The target was an HPr family phosphocarrier protein from Domibacillus.

Target sequence: MTMLQKQIVVGLDPGLESRAASHFVQKASSFSSDILLIKNEKKVAAKSIMGIMASAIRQGDNVTLITNGQDEEKAIHVLGGILTSGFDK

Starting minibinder: DEEEEEEEEFLAENGERAEFFRRILSALFNLFKDIVEEKNITSSEELYEIFQEILDLLIKDARSQNESDEIIRFVQRQFEREYDEMMRSQ

Predicted starting complex, target first:
């Protein structure tokens, strides 16, 4: 009962396509937690390259990020930051 | 030729699912091209390595979603075909 969730307005320009989608999936896959994105009531597995590319998540979209597992807090922080601000650190 | 006939039969039997995978394949091949262009990769060894990494991601994902072996092989063959055609144009 330790699941975390966060509602995010996607700031990543232009969103989860091409290189950004691949990087997001790779980063999501580095966590042991189950990771889910919800857009318009449709659930997308964050570790699925087919799912993420088909999701058409774009800058300005509202999504819910959900993480559940031992590293769920780190996962939601890192992936939430990517969705909000991009990959640049 | 054999690949075109196989595609037509697959589409006839799998309709919307086959069209979904065709769109995914197009997106993944555009990803491949974007990586190659951004990193200015010209080595055939590096090109093949990137292609294989993307193909491995696609196949792993399809298997995790319990796609049939038939669909997985179709997707793999179509992606390999596009790669081979690109390499021949050079």
């Amino acid at each position: 009962m330790t699941m975390l969730q966060k509602q995010i307005v996607v700031g990543l320009d232009p969103g989860l396509e091409s290189r950004a989608a691949s990087h997001f999936v790779q980063k999501a896959s580095s966590f042991s937690s189950d990771i889910l994105l919800i857009k318009n009531e449709k659930k997308v597995a964050a570790k699925s390259i087919m799912g993420i590319m088909a999701s058409a998540i774009r800058q300005g979209d509202n999504v819910t990020l959900i993480t559940n597992g031992q590293d769920e807090e780190k996962a939601i922080h890192v992936l939430g930051g990517i969705l909000t601000s991009g990959f640049d650190k | 030729d054999e690949e075109e006939e196989e595609e037509e039969e697959f589409l006839a039997e799998n309709g919307e699912r086959a069209e979904f995978f065709r769109r995914i394949l197009s997106a993944l091949f555009n990803l491949f091209k974007d990586i190659v262009e951004e990193k200015n990769i010209t080595s055939s060894e590096e090109l093949y390595e990137i292609f294989q990494e993307i193909l491995d991601l696609l196949i792993k994902d399809a298997r995790s979603q319990n796609e049939s072996d038939e669909i997985i092989r179709f997707v793999q063959r179509q992606f390999e075909r596009e790669y081979d055609e690109m390499m021949r144009s050079q």

All structures and effects on binding here were computational calls, drawn from how a predicted interface was rated rather than from measurement.

Round 1 introduced p.Ala27Ile/p.Leu28Lys into the binder and gave a predicted loss against the starting sequence, which remained the working design. On the binder's first helix, Leu28 had packed against target Met53, while Ala27 grazed it. The variant could not be placed reliably on the target. Crowding by isoleucine or a charge beside methionine may have been responsible.

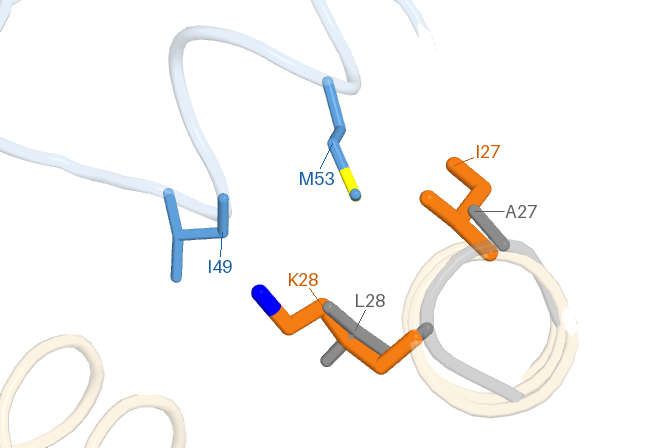
Mutations p.Ala27Ile/p.Leu28Lys overlaid on the earlier pose near target Ile49 and Met53, with old side chains gray, new ones orange and target residues blue. In every panel, a dashed line is a polar contact in that particular model; the discussion ignores those that don't recur across predictions.

In round 2, p.Ile35Asp/p.Asp61Phe ranked lower, with an uncertain pose. Binder Ile35 had rested against target Arg19. Asp61, on the binder's second helix, had hydrogen-bonded to target Ser48 and the backbone of Ile49 and Met50. Phenylalanine could not make those bonds, though the two mutations were not separated.

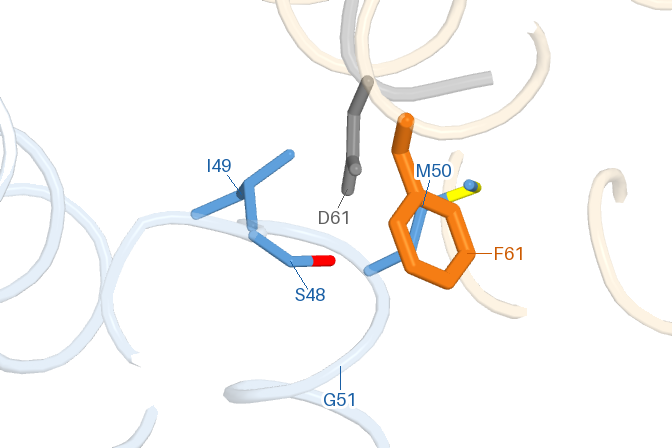
Mutation p.Asp61Phe overlaid on the earlier pose by target Ser48, Ile49, Met50 and Gly51.

Round 3, p.Leu31Met/p.Leu58Val, was predicted to impair binding. Binder Leu31 had nestled among target Ser18, Arg19, Ser22 and Met53, and binder Leu58 against target Met50. No dependable pose emerged, suggesting that side-chain shape mattered even among nonpolar residues.

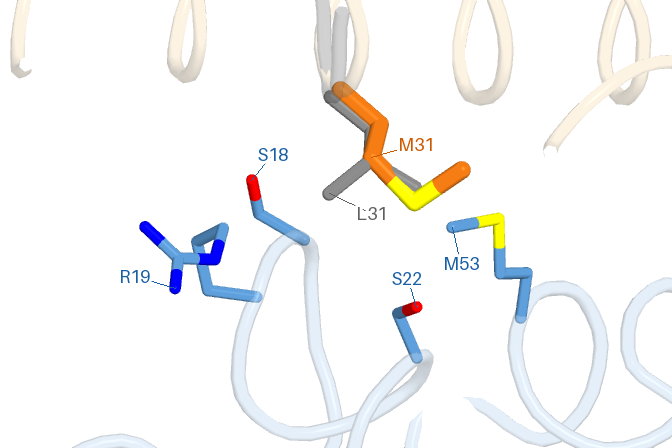
Mutation p.Leu31Met overlaid on the earlier pose by target Ser18, Arg19, Ser22 and Met53.

Round 4 tested p.Asp61Arg alone, and the modelled interaction got weaker, again without a trustworthy pose. The aspartate had bonded to the start of a target helix, at Ile49 and Met50, where exposed backbone NH groups typically welcome a carboxylate. Long, positive arginine was probably a poor substitute.

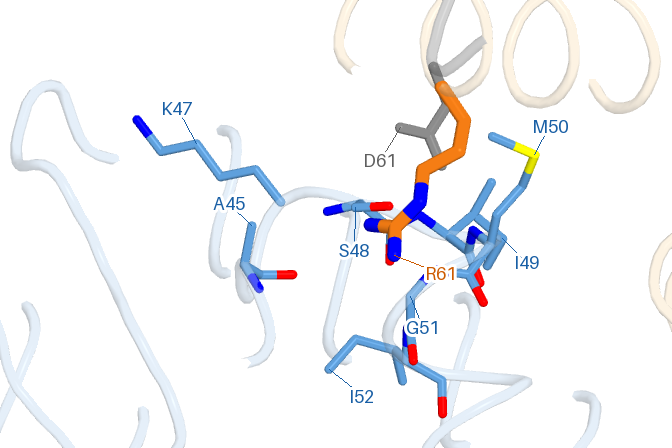
Mutation p.Asp61Arg overlaid on the earlier pose by target Ala45 and Lys47 through Ile52.

With p.Asp34Glu/p.Glu38Asp, round 5 produced a predicted loss. Binder Asp34 had hydrogen-bonded to target Ser18, and binder Glu38 had formed a salt bridge with target Arg19. The swap preserved charge but left the pose uncertain, perhaps because each acid needed its original reach.

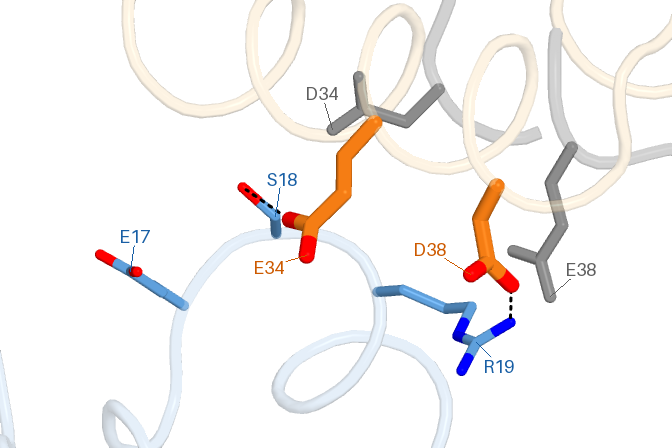
Mutations p.Asp34Glu/p.Glu38Asp near target Glu17, Ser18 and Arg19.

Round 6 combined p.Leu28Asp/p.Leu31Phe and ranked lower, with no reliable placement. Both binder leucines had packed against target Met53. An acid at that nonpolar contact or a bulky ring next to it could have disturbed the fit.

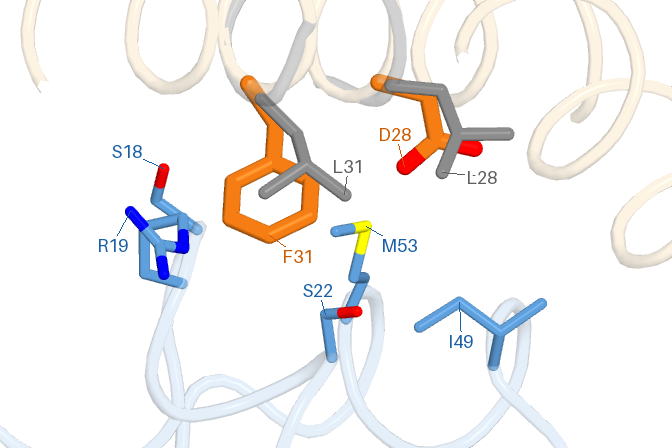
Mutations p.Leu28Asp/p.Leu31Phe overlaid on the earlier pose by target Ser18, Arg19, Ser22, Ile49 and Met53.

In round 7, p.Phe20Leu/p.Ile35Val weakened the modelled interaction. Binder Phe20 had leaned on target Ala54, and binder Ile35 on target Arg19. Both replacements were smaller and may have fallen short, but the pose was too uncertain to tell.

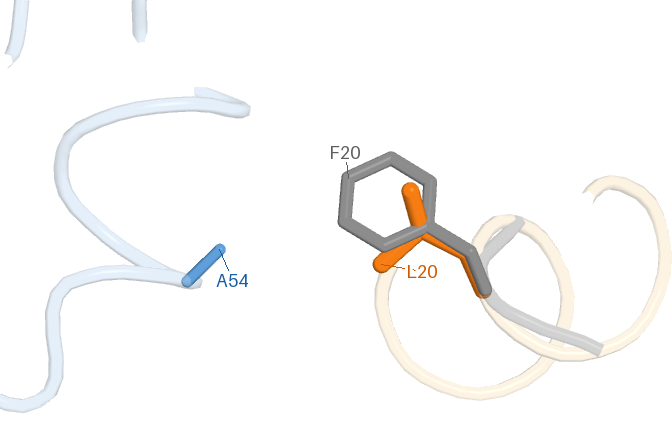
Mutation p.Phe20Leu overlaid on the earlier pose by target Ala54.

Round 8 brought p.Ile35Tyr/p.Asp61His, a predicted loss with an unresolved pose. Histidine, like phenylalanine and arginine, was larger than binder Asp61 and lacked its carboxylate for the target backbone. Tyrosine may also have fitted poorly where binder Ile35 had met target Arg19.

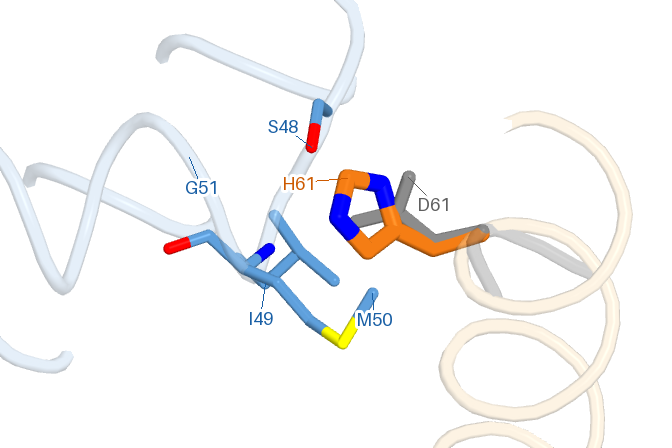
Mutation p.Asp61His overlaid on the earlier pose by target Ser48, Ile49, Met50 and Gly51.

Round 9 tested p.Asn30Glu, which was predicted to improve binding and became the working design. On the first helix, asparagine had only brushed target Ser18, whereas glutamate lay against target Arg19, plausibly helped by their opposite charges. The pose also shifted. Binder Phe20 picked up target Met53, and binder Ile24 gained target Ile49 and Met53. In exchange, binder Leu28 stopped packing on target Met53, and binder Leu31 on target Ser18 and Arg19.

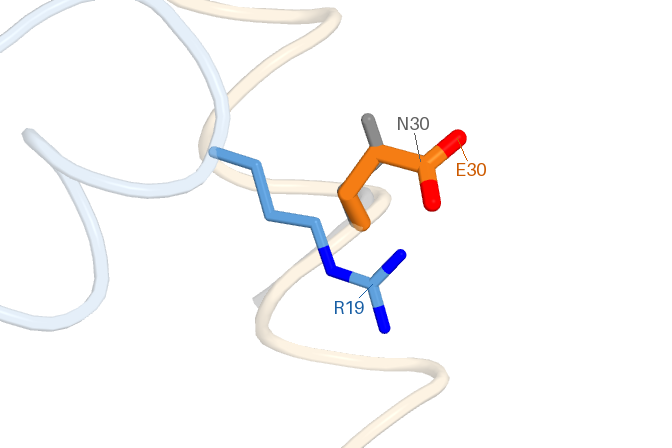
Mutation p.Asn30Glu beside target Arg19, with the old binder overlaid on the new pose.

In round 10, p.Glu30Gln ranked below the working design. Glutamine, similar in size but neutral, left target Arg19 and just skimmed Ser18. The pose moved, restoring some starting contacts but separating binder Phe20 from target Met53 and binder Ile24 from target Ile49. This suggested that glutamate's charge mattered beyond its length.

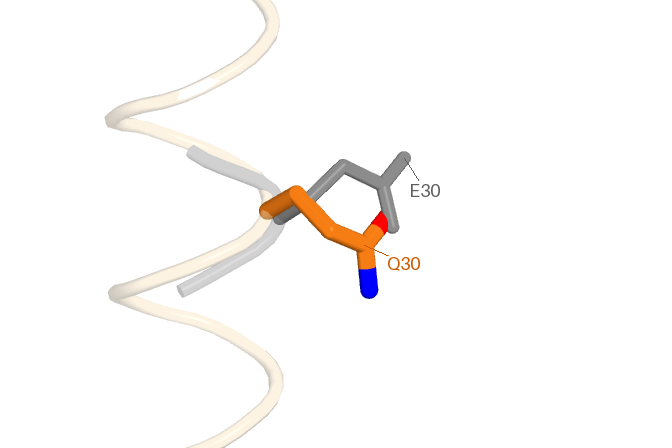
Mutation p.Glu30Gln with the old binder overlaid on the new pose and no target residue close enough to draw.

Round 11, p.Glu30Arg, gave a predicted loss. Arginine likewise traded target Arg19 for a faint touch on Ser18, and the shifted pose lost those same Phe20 and Ile24 contacts. Repulsion may have contributed, but the missing negative charge fitted asparagine, glutamine and arginine alike. Glu30 stayed.

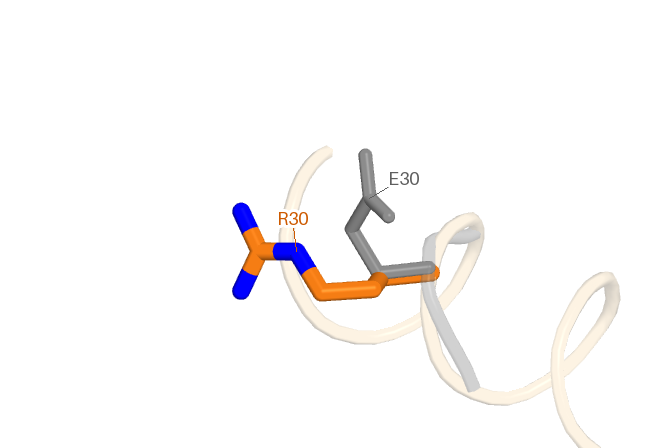
Mutation p.Glu30Arg with the old binder overlaid on the new pose and no target residue close enough to draw.

The modelled interaction got stronger with p.Leu57Met/p.Gln65His in round 12, and both second-helix mutations were carried forward. Binder Leu57 had made no consistent contact, while methionine just reached target Ile49. His65 packed against target Met50, as Gln65 had in the working design. These small differences did not clearly explain the result or single out either mutation.

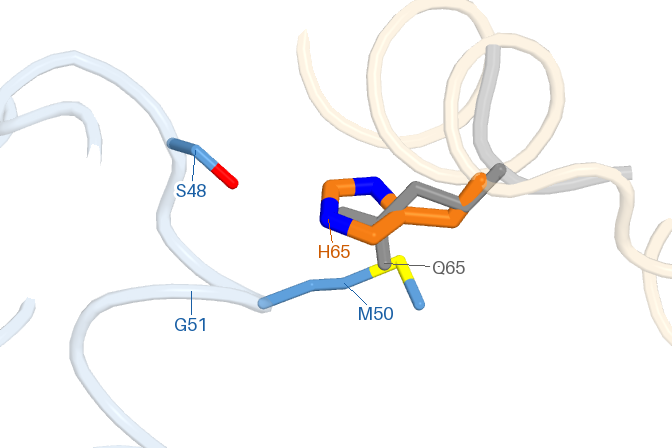
Mutation p.Gln65His near target Ser48, Met50 and Gly51.

Round 13, p.Glu9Ala/p.Ile24Val, left predicted binding essentially unchanged and was not kept. Binder position 9 had no lasting target contact in either form. Val24 retained isoleucine's packing on target Ile49 and Met53 but lost Met50, so a slightly smaller nonpolar residue appeared tolerable there.

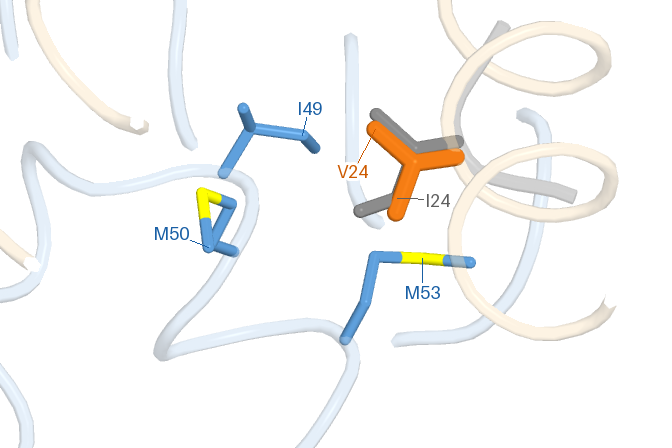
Mutation p.Ile24Val by target Ile49, Met50 and Met53.

Round 14 tested p.Leu28Thr and returned a large predicted loss. Both residues only grazed target Ser22 and Ile49, so the contacts did not account for it. Leucine may have supported the binder's own helix or core in a way that polar threonine could not, consistent with the earlier pairs containing lysine or aspartate there.

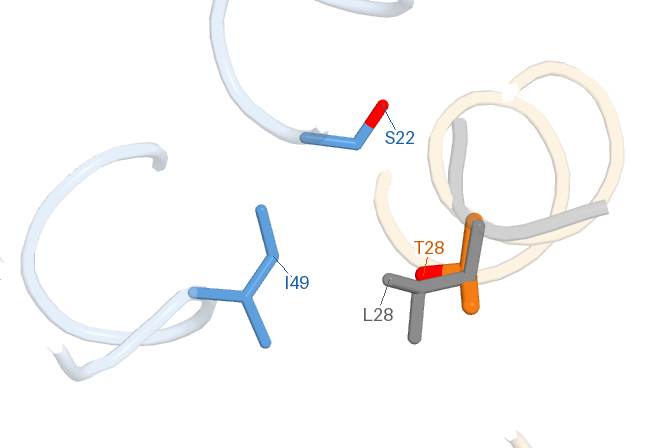
Mutation p.Leu28Thr near target Ser22 and Ile49.

In round 15, p.Phe20Tyr was predicted to impair binding. Binder Phe20 had covered target Met50, Met53 and Ala54. Tyrosine hydrogen-bonded to the Met50 backbone but packed only against Ala54. The new bond apparently did not repay the lost packing on two methionines.

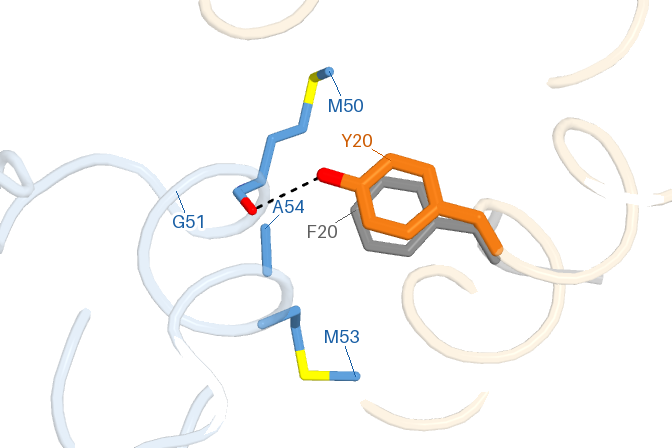
Mutation p.Phe20Tyr by target Met50, Gly51, Met53 and Ala54.

Round 16 introduced p.Met57Tyr/p.Ala62Val, a predicted gain that became the working design. Where binder Met57 had merely brushed target Ile49, tyrosine packed against it and hydrogen-bonded to the target backbone at Lys47 and Ile49. Binder Val62 turned alanine's light touch on target Met50 into packing, although binder Asp61 no longer packed there. Both larger side chains plausibly filled spare room, but their contributions were not isolated.

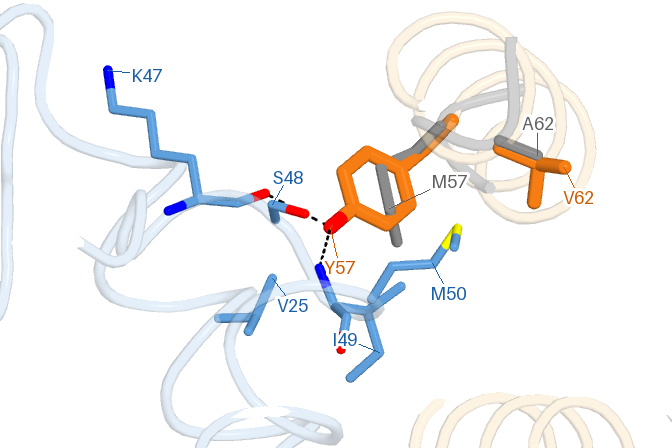
Mutations p.Met57Tyr/p.Ala62Val by target Val25, Lys47, Ser48, Ile49 and Met50.

With p.Arg23Thr/p.Ala27Leu, round 17 ranked far lower and was set aside. Binder position 23 barely reached target Met53 either way. Leu27 kept alanine's packing on target Ser18 and added Met53, but lost its backbone hydrogen bond to target Ser22. Binder Phe20, Ile24 and Leu28 lost target Ala54, Met53 and Ile49, respectively, despite gains that included a salt bridge from binder Glu30 to target Arg19. Leucine may have wedged the helix away, though the Arg23 mutation could also have contributed.

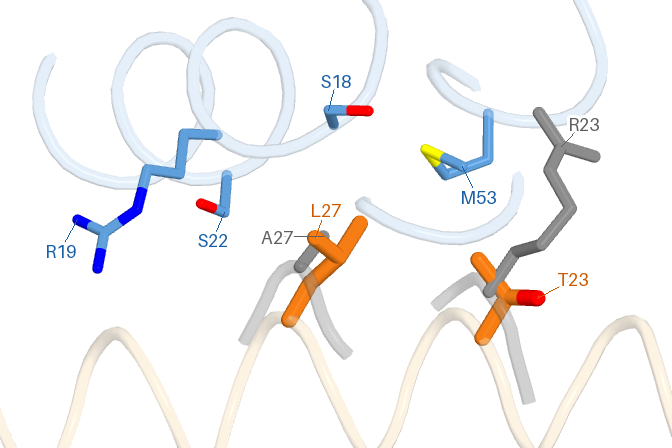
Mutations p.Arg23Thr/p.Ala27Leu near target Ser18, Arg19, Ser22 and Met53.

The best design overall came from round 16 and carried p.Asn30Glu/p.Leu57Tyr/p.Ala62Val/p.Gln65His. It ranked far above the start, with a confidently predicted interface.

Final sequence: DEEEEEEEEFLAENGERAEFFRRILSALFELFKDIVEEKNITSSEELYEIFQEILDYLIKDVRSHNESDEIIRFVQRQFEREYDEMMRSQ

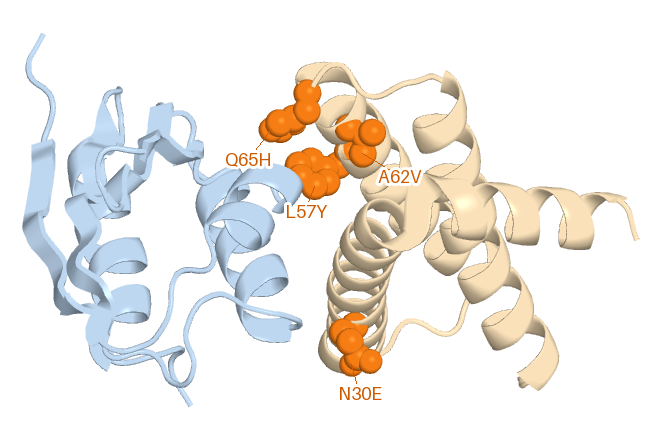
The final complex, with the target pale blue, the binder pale orange and side chains differing from the start as orange spheres.

The predictions favored nonpolar cover for the target's Ile49, Met50, Met53 and Ala54. Binder Phe20, Phe21, Ile24 and Leu28 supplied it from the first helix, while Val62, His65 and Glu67 also packed around target Met50. At the neighboring target backbone, they favored short, acidic Asp61, bonded to Ser48, Ile49 and Met50, with Tyr57 offering both a ring and a hydroxyl.

Near target Arg19, the predictions favored negative charge. Glutamate ranked best of the residues tried at binder position 30, although in the final model it was binder Asp34 that formed the salt bridge and Glu30 had no steady contact. Small binder Ala27 sat against target Ser18 and Ser22, and binder Leu31 against target Ser22, His23 and Gln26. The binder changes to avoid, by these predictions, were losing the acid at 30 or 61, a polar residue at 28, a hydroxyl on the ring at 20 and, on paired mutations only, extra bulk at 27.